Reading a minibinder interface on an excisionase family DNA binding domain

The starting design is a 78-residue minibinder that lays its first two helices against a largely helical face of its target, an excisionase family DNA binding domain from Mycolicibacterium. Every structure and outcome here is a computed prediction, untested by experiment.

Target sequence: MSATMYSPDDVADLLGLHVRTIRHYVRDGRLPAVRIGKQYRISEVDLRAFTGGAPAAAPPRLDTTTVVRIADITRELMDRVSTLALAGASAARLQVHTSYEPVQRTLTVVAVGDADDAAALLSMVSALIRDAAS

Starting binder: MSPAETAGLLKMIGHVIEGIKEMLKDPSKNELAMRIVLDAQSLIKNFISEEVKKTKRVRDMTRFLNEAERYLKREAGQ

Modelled complex:
């Protein structure tokens, strides 16, 4: 995190606004600030977000909905795939839902979220299925 | 396995390990945690090349999974 901190006066000067306006933004919660002593301090990260600036190094975000259908799966393997996928999901910035249809013996896994994490999940599910078949 | 598939698998196993750590806080989840540990161990064994297994990242993962397995076996024998 940058150690650079701005006062409301600094922010007003940078943006070409009256400091009264900046204090309104802080009071309304639109510009996050911390109070240190009698002064509010605004972090560089929060100021950049407030002005609409994106982190210069951040790539575009790619979100997906990925549907995996696994046919002819045993209940035991369905439990293993579902359990492993759900164990990884929260740390992986994914929402994972599973549904098992017992007549068709089909497991459906739906992963919503970051594309790289969804691809990683698919790699793991595929590996587990191959592992169980050997 | 391609390098991209290997990277994906290891990334997700890392996330699974974080899930195991949370499960270990609740003894009622020990049987579930053990199944996950065994599956993660098997995936590393069967799909990660010997060269990649020697990296610090994978050695740390393997160490954690082995320690978790030993702990969970001890708890099951109690």

On binder helix 1, Leu9, Met12 and Val16 gather around the target's Met124, His15 lies over Gly88, Ala91 and Ala92, and Lys11 pairs with Asp117. On helix 2, Ile36 and Leu43 add nonpolar contacts, Asp39 pairs with the target's Arg80, and Ser42, Asn46 and Phe47 meet Asp131. Throughout, residues numbered 79 or above are the target's, and the lower numbers named are the binder's. Each mutant is made from, and compared with, the best binder so far, called the working design.

The short version for M23F+D39Q: likely much worse binding. Met23 had rested on the target's Ala87 and Asp39 had formed a salt bridge with Arg80, but the mutant cannot be placed reliably on the target. Neutral glutamine gives up the charge pairing and phenylalanine adds rigid bulk, so either swap could be responsible.

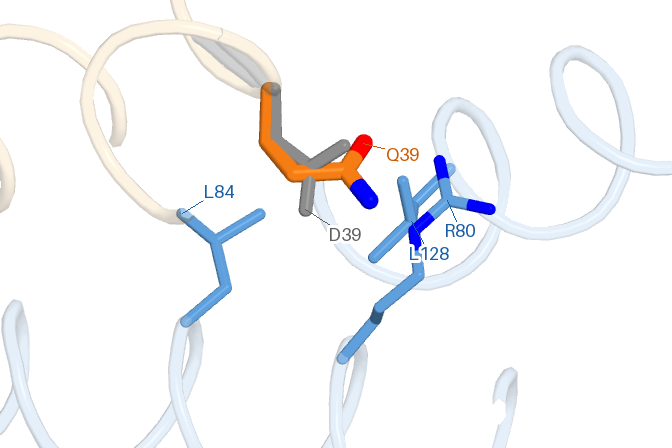
D39Q overlaid on the earlier pose, with the old side chain gray, the new one orange, and target Arg80, Leu84 and Leu128 blue. In every panel, a dashed line is a polar contact in that particular model; only those that persist from model to model count as bonds in the text.

I13F versus the working design: predicted to be far weaker. Ile13, on helix 1, only grazes the target's Met124, yet with phenylalanine there no dependable binding arrangement emerges. So slight a contact does not explain the loss, though the ring might disturb the binder's own packing.

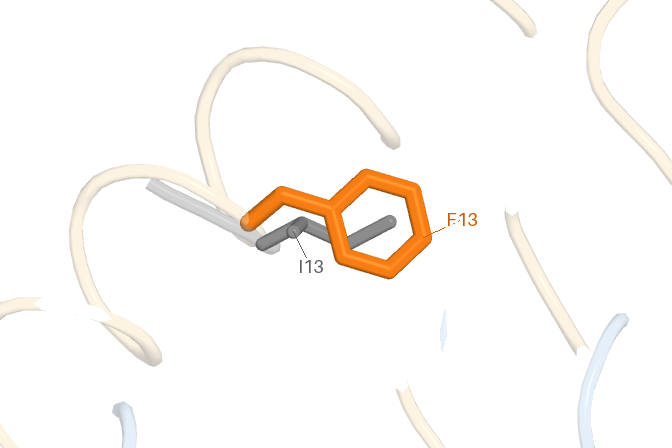
I13F overlaid on the earlier pose, with no target residue near enough to draw.

With L32S+L43V, the binder is predicted to grip the target much less well. These helix 2 leucines had covered target residues, Leu32 on Thr83 and Leu43 on Ala127 and Leu128. The mutant's position is uncertain, perhaps because both swaps remove nonpolar surface that helps seat the helix.

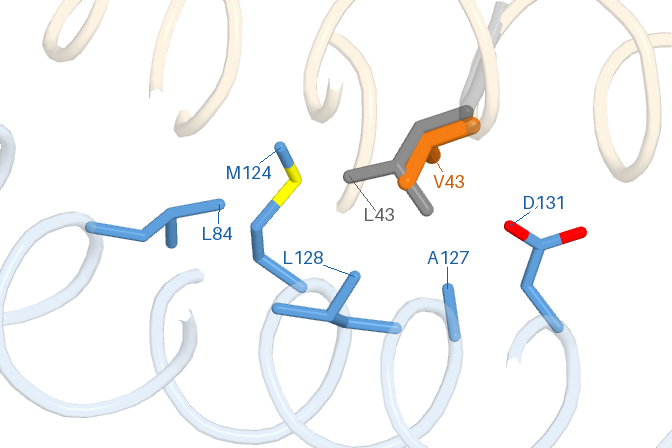
L43V among target Leu84, Met124, Ala127, Leu128 and Asp131.

M12L is expected to leave the binder holding on far less tightly. Met12 nestles among the target's Gly88, Ala120, Leu121 and Met124, and the leucine version finds no convincing fit. Leucine is similarly greasy, so the trouble may be the shape of its shorter, forked side chain.

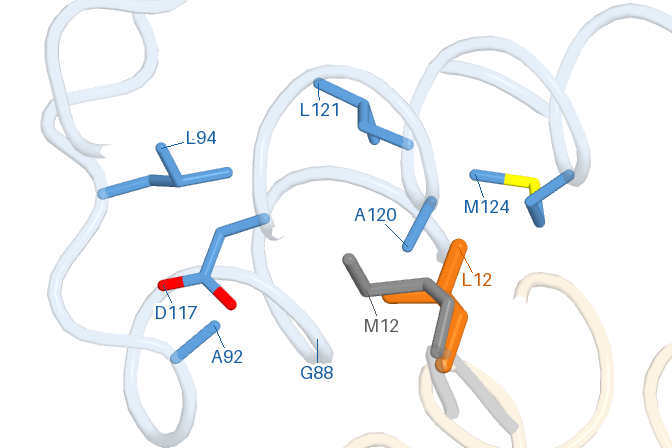
M12L beside target Gly88, Ala120, Leu121 and Met124.

For D39E+N46M, the short prediction is much worse binding, with no clear docking arrangement. Glutamate keeps the charge that paired with the target's Arg80 but carries it farther out, while methionine cannot reproduce Asn46's hydrogen bond to Asp131. Their effects cannot be separated here.

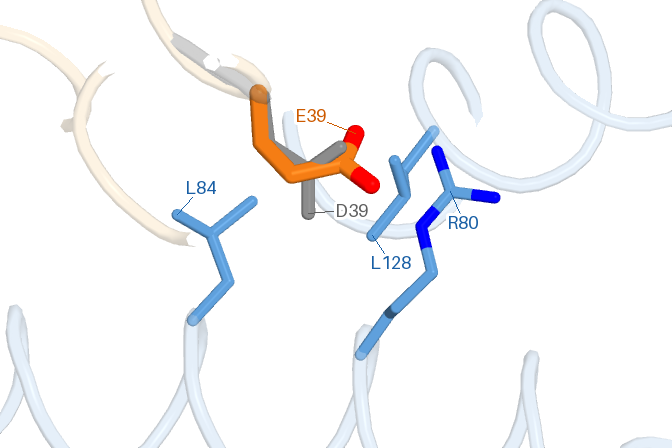
D39E overlaid on the earlier pose, near target Arg80, Leu84 and Leu128.

Against the working design, R35L is computed to be weaker. Arg35, on helix 2, only brushes the target's Asp79 and Thr83, and the mutant's placement is unsure. Losing a loose attraction to the negative Asp79 might matter, but the contacts offer little evidence.

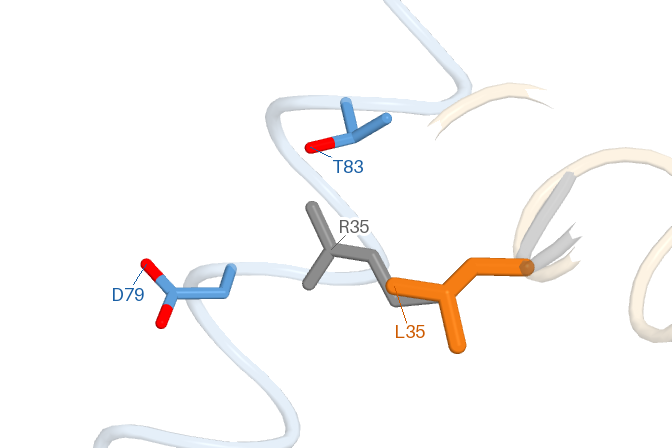
R35L overlaid on the earlier pose, near target Asp79 and Thr83.

With K11R, the modelled binder grips the target better, and this becomes the working design. Lys11 had paired with the target's Asp117 and touched Ala120, while sitting near the like-charged Arg93. Arg11 keeps both contacts, adds a salt bridge to Asp114 and leans on Asp116. Its broad charged tip plausibly suits this acidic cluster. Elsewhere, His15 gains a hydrogen bond to Asp117 and Leu43 reaches Met124, while Leu32 leaves Thr83.

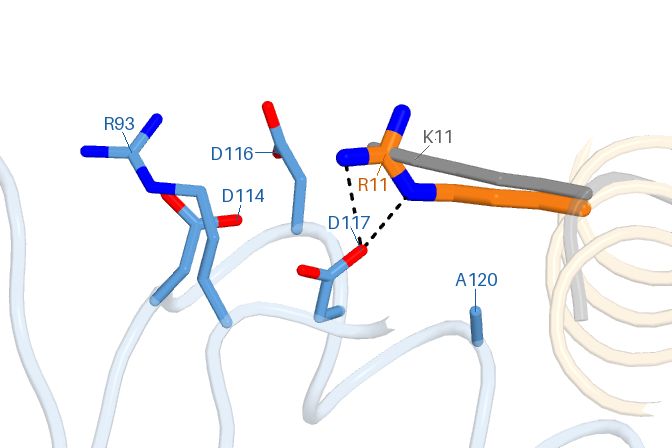
K11R with target Arg93, Asp114, Asp116, Asp117 and Ala120.

By prediction, L9Y leaves the binder far more loosely attached. Leu9 lies against the target's Met124 and Ala127, whereas the tyrosine mutant has no trustworthy placement. A long ring with a polar tip may be a poor match for this nonpolar spot.

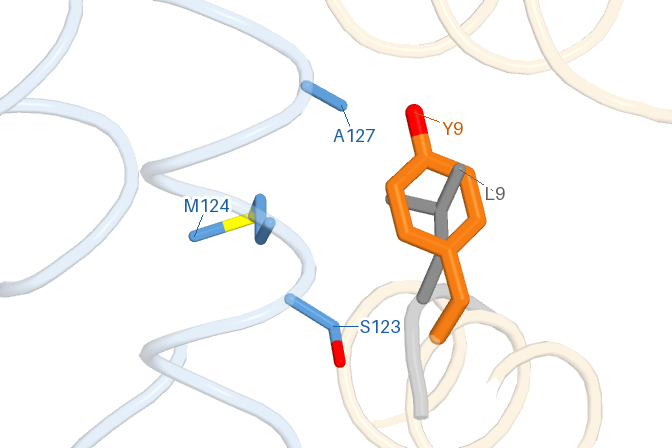
L9Y overlaid on the earlier pose, near target Ser123, Met124 and Ala127.

In short, A4S+L9M gives worse predicted binding. Position 4 makes no lasting target contact either way. Met9 keeps Ala127 but loses the contact leucine had with Met124. Arg11 also lets go of Asp114 and its packing on Asp116 and Ala120. New contacts, from Arg11 to the Asp116 backbone, Leu32 to Thr83 and Asp39 to Leu128, apparently do not compensate.

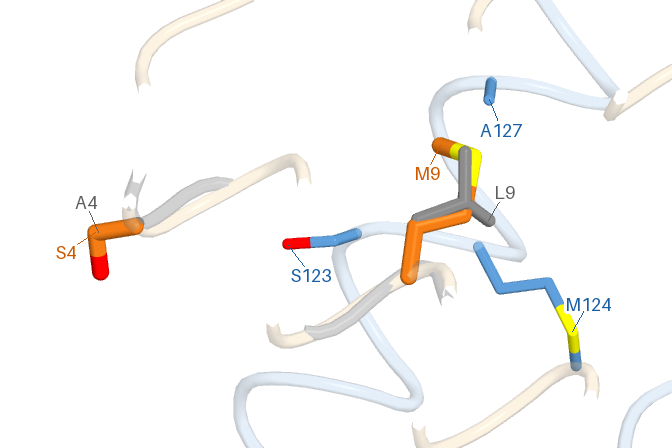
A4S+L9M, with the old binder overlaid on the new pose, near target Ser123, Met124 and Ala127.

F47Y compared with the working design: much weaker in the prediction. Tyrosine keeps phenylalanine's packing on the target's Ala127, Arg130 and Asp131 and adds hydrogen bonds to the backbone of Ala127 and Asp131, while Leu9 loses Ala127. These changes do not readily explain so large a drop. Extra hydrogen bonds need not help, since polar groups must give up water to form them.

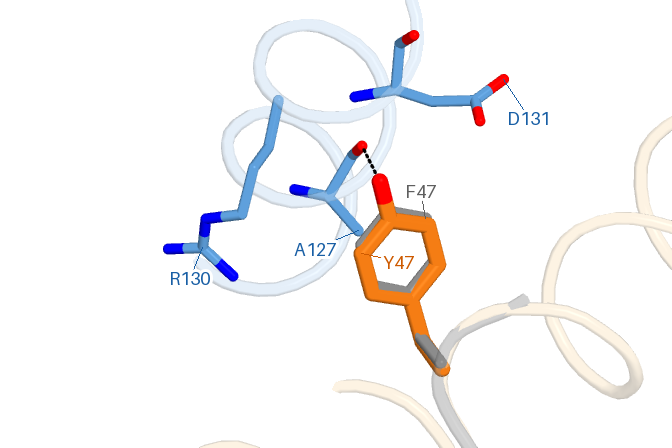
F47Y beside target Ala127, Arg130 and Asp131.

With H15F+F47Q, the predicted grip improves, and both swaps join K11R in the working design. Phe15 covers the target's Gly88, Ala91 and Ala92 as histidine did, and rests against Asp117 instead of hydrogen bonding to it. Gln47 still touches Ala127 and Asp131 and now hydrogen bonds to Arg130. Arg11 loses Asp114 and Asp116. A nonpolar ring on small residues and an amide among charged ones both make chemical sense, but neither swap can be credited alone.

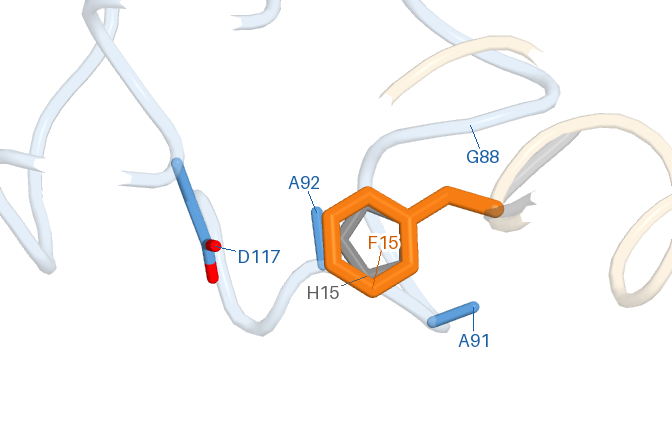
H15F with target Gly88, Ala91, Ala92 and Asp117.

M12F+F15L is expected to leave binding about as tight, so the working design stays. Phe12 keeps methionine's contacts with the target's Ala120, Leu121 and Met124 and also reaches Ala85 and Gly88. Leu15 holds the old ring's contacts except Asp117, and Arg11 regains Asp114 and Asp116. Gains and losses may cancel. In this pairing, at least, position 12 has room for a flat ring.

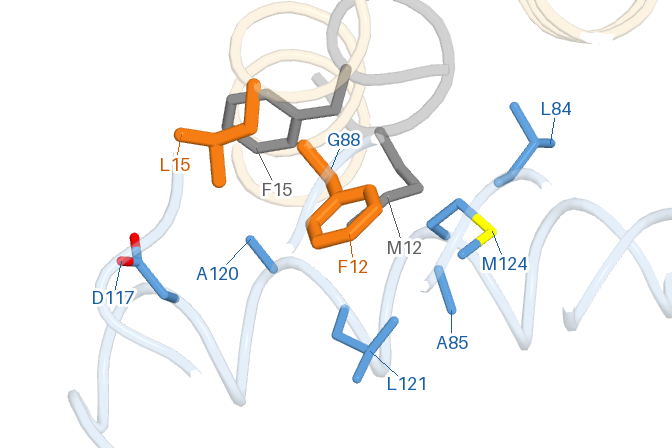
M12F+F15L near target Ala85, Gly88, Asp117, Ala120, Leu121 and Met124.

The short version for G19S: better predicted binding, and the swap is carried forward. Gly19, on helix 1, scarcely reaches the target's Ala87. Serine sits against that residue and hydrogen bonds to its backbone and to Ser90. A small hydroxyl seems to put an unused gap to work, although Met23 loses Ala87 and Asp39 keeps its salt bridge with less packing against Arg80.

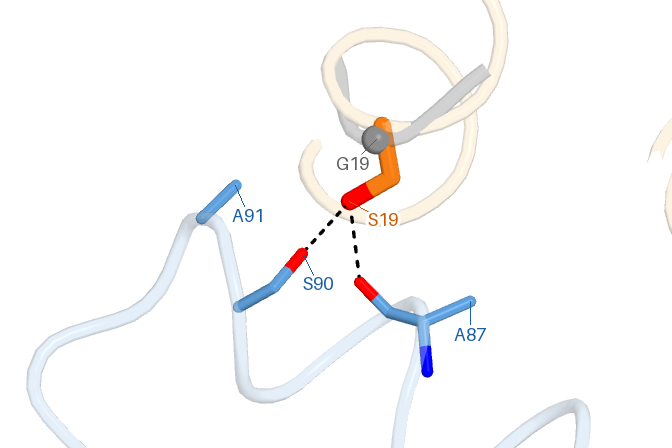
G19S beside target Ala87, Ser90 and Ala91.

D39Q+L43A versus the working design: computed to be far weaker, with no settled position on the target. Asp39 had paired with Arg80 and touched Leu84, while Leu43 had covered Ala127 and Leu128. Removing a charge and most of a nonpolar side chain together probably leaves helix 2 poorly anchored.

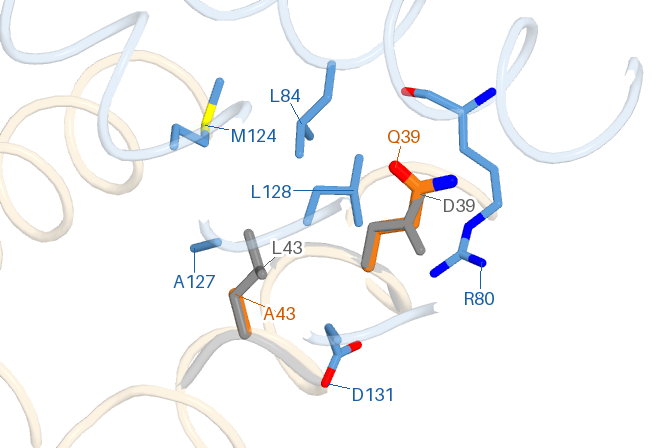
D39Q+L43A overlaid on the earlier pose, near target Arg80, Leu84, Ala127 and Leu128.

With I36Q, the modelled grip is much worse. Ile36 sits on the target's Thr83 and Ala87, whereas glutamine touches Leu84 instead. On the neighboring binder helix, Ser19 loses its hydrogen bonds to Ala87 and Ser90. This suggests that isoleucine both covers a largely nonpolar patch and helps keep the serine aligned with its partners.

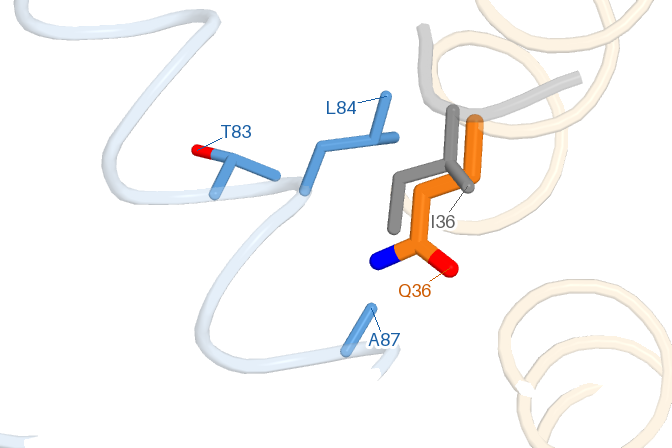
I36Q with target Thr83, Leu84 and Ala87.

R11N+S19T is predicted to leave the binder bound far less tightly, and its docking becomes uncertain. Asparagine is short and neutral, so it cannot replace Arg11's salt bridge to the target's Asp117. Threonine keeps a hydroxyl, but its extra methyl may crowd the spot where serine meets Ala87 and Ser90. Either or both could be at fault.

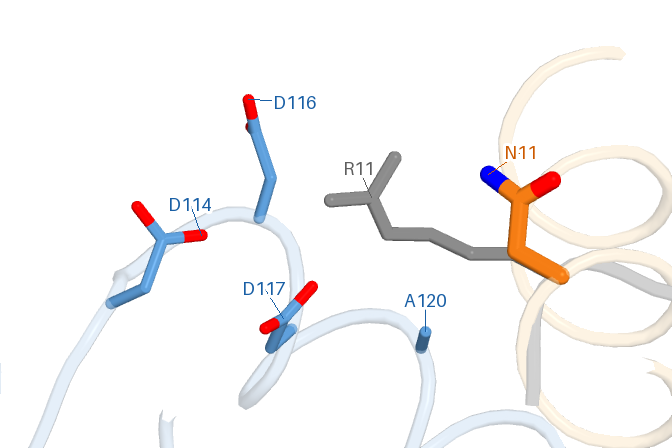
R11N overlaid on the earlier pose, near target Asp114, Asp116, Asp117 and Ala120.

In brief, E5Y+R11Y gives much worse computed binding. Glu5, on helix 1, hardly meets the target's Ser123, while Tyr5 lies against Ser123 and Ala127 and hydrogen bonds to their backbones. Tyr11 keeps Ala120 but trades the Asp117 salt bridge for a hydrogen bond and packing. The lost charge pair may outweigh the added contacts, though neither swap is tested alone.

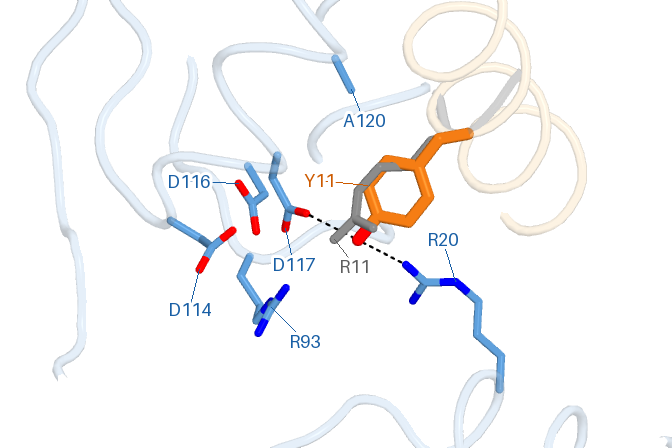
R11Y with target Arg93, Asp114, Asp116, Asp117 and Ala120.

Set against the working design, D39L is predicted to be weaker. Leucine touches the target's Arg80, Thr83 and Leu84 but cannot form aspartate's salt bridge to Arg80. Meanwhile, Leu43 gains contact with Met124 and Val16 loses it. Because this swap comes alone, it is the clearest sign that charge pairing serves position 39 better than nonpolar packing.

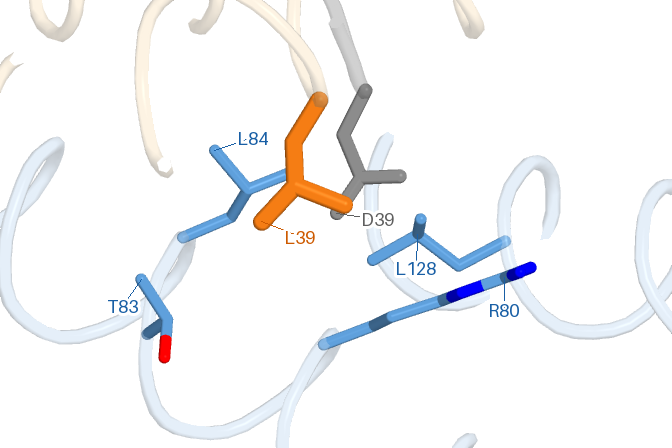
D39L beside target Arg80, Thr83, Leu84 and Leu128.

With L9V+L43K, the binder is expected to grip far worse, and no reliable complex emerges. Valine shortens the side chain that reached the target's Met124 and Ala127, and lysine puts a charge where Leu43 met Ala127 and Leu128. Either could undermine this nonpolar stretch of the interface.

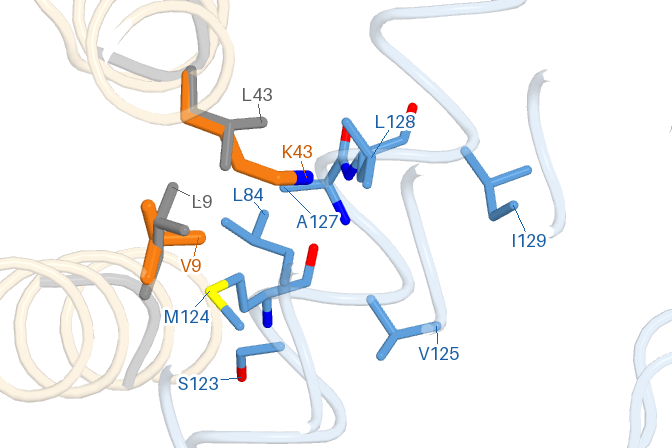
L9V+L43K overlaid on the earlier pose, near target Leu84, Met124, Ala127 and Leu128.

The best design overall is K11R+H15F+G19S+F47Q. It is predicted to bind far better than the starting design, and its interface is modelled with confidence.

Final binder: MSPAETAGLLRMIGFVIESIKEMLKDPSKNELAMRIVLDAQSLIKNQISEEVKKTKRVRDMTRFLNEAERYLKREAGQ

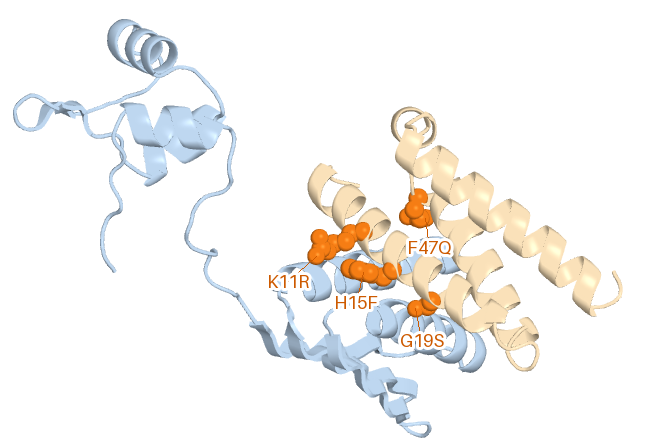
The whole final complex, with the target pale blue, the binder pale orange, and the side chains changed by K11R+H15F+G19S+F47Q as orange spheres.

For this target, the predictions favor a closely fitted nonpolar center. Binder Leu9, Met12 and Val16 surround the target's Met124, Ile36 covers Thr83 and Ala87, and Leu43 covers Ala127 and Leu128. Phe15 lies over the small residues Gly88, Ala91 and Ala92, although leucine there does about as well when paired with phenylalanine at position 12.

Around that center, they favor polar side chains matched to particular target partners: arginine at 11 for Asp117, a small serine at 19 for Ala87 and Ser90, and aspartate at 39 for Arg80. Ser42 and Asn46 hydrogen bond to Asp131, and Gln47, favored in combination with Phe15, does so with Arg130.

The single swaps argue against tyrosine at 9 or 47, leucine at 12, 35 or 39, phenylalanine at 13 and glutamine at 36. The paired swaps suggest, less directly, keeping the positive charge at 11 and neither shrinking Leu43 nor giving it a charge. Overall, the predictions favor matching shape and charge over simply adding contacts.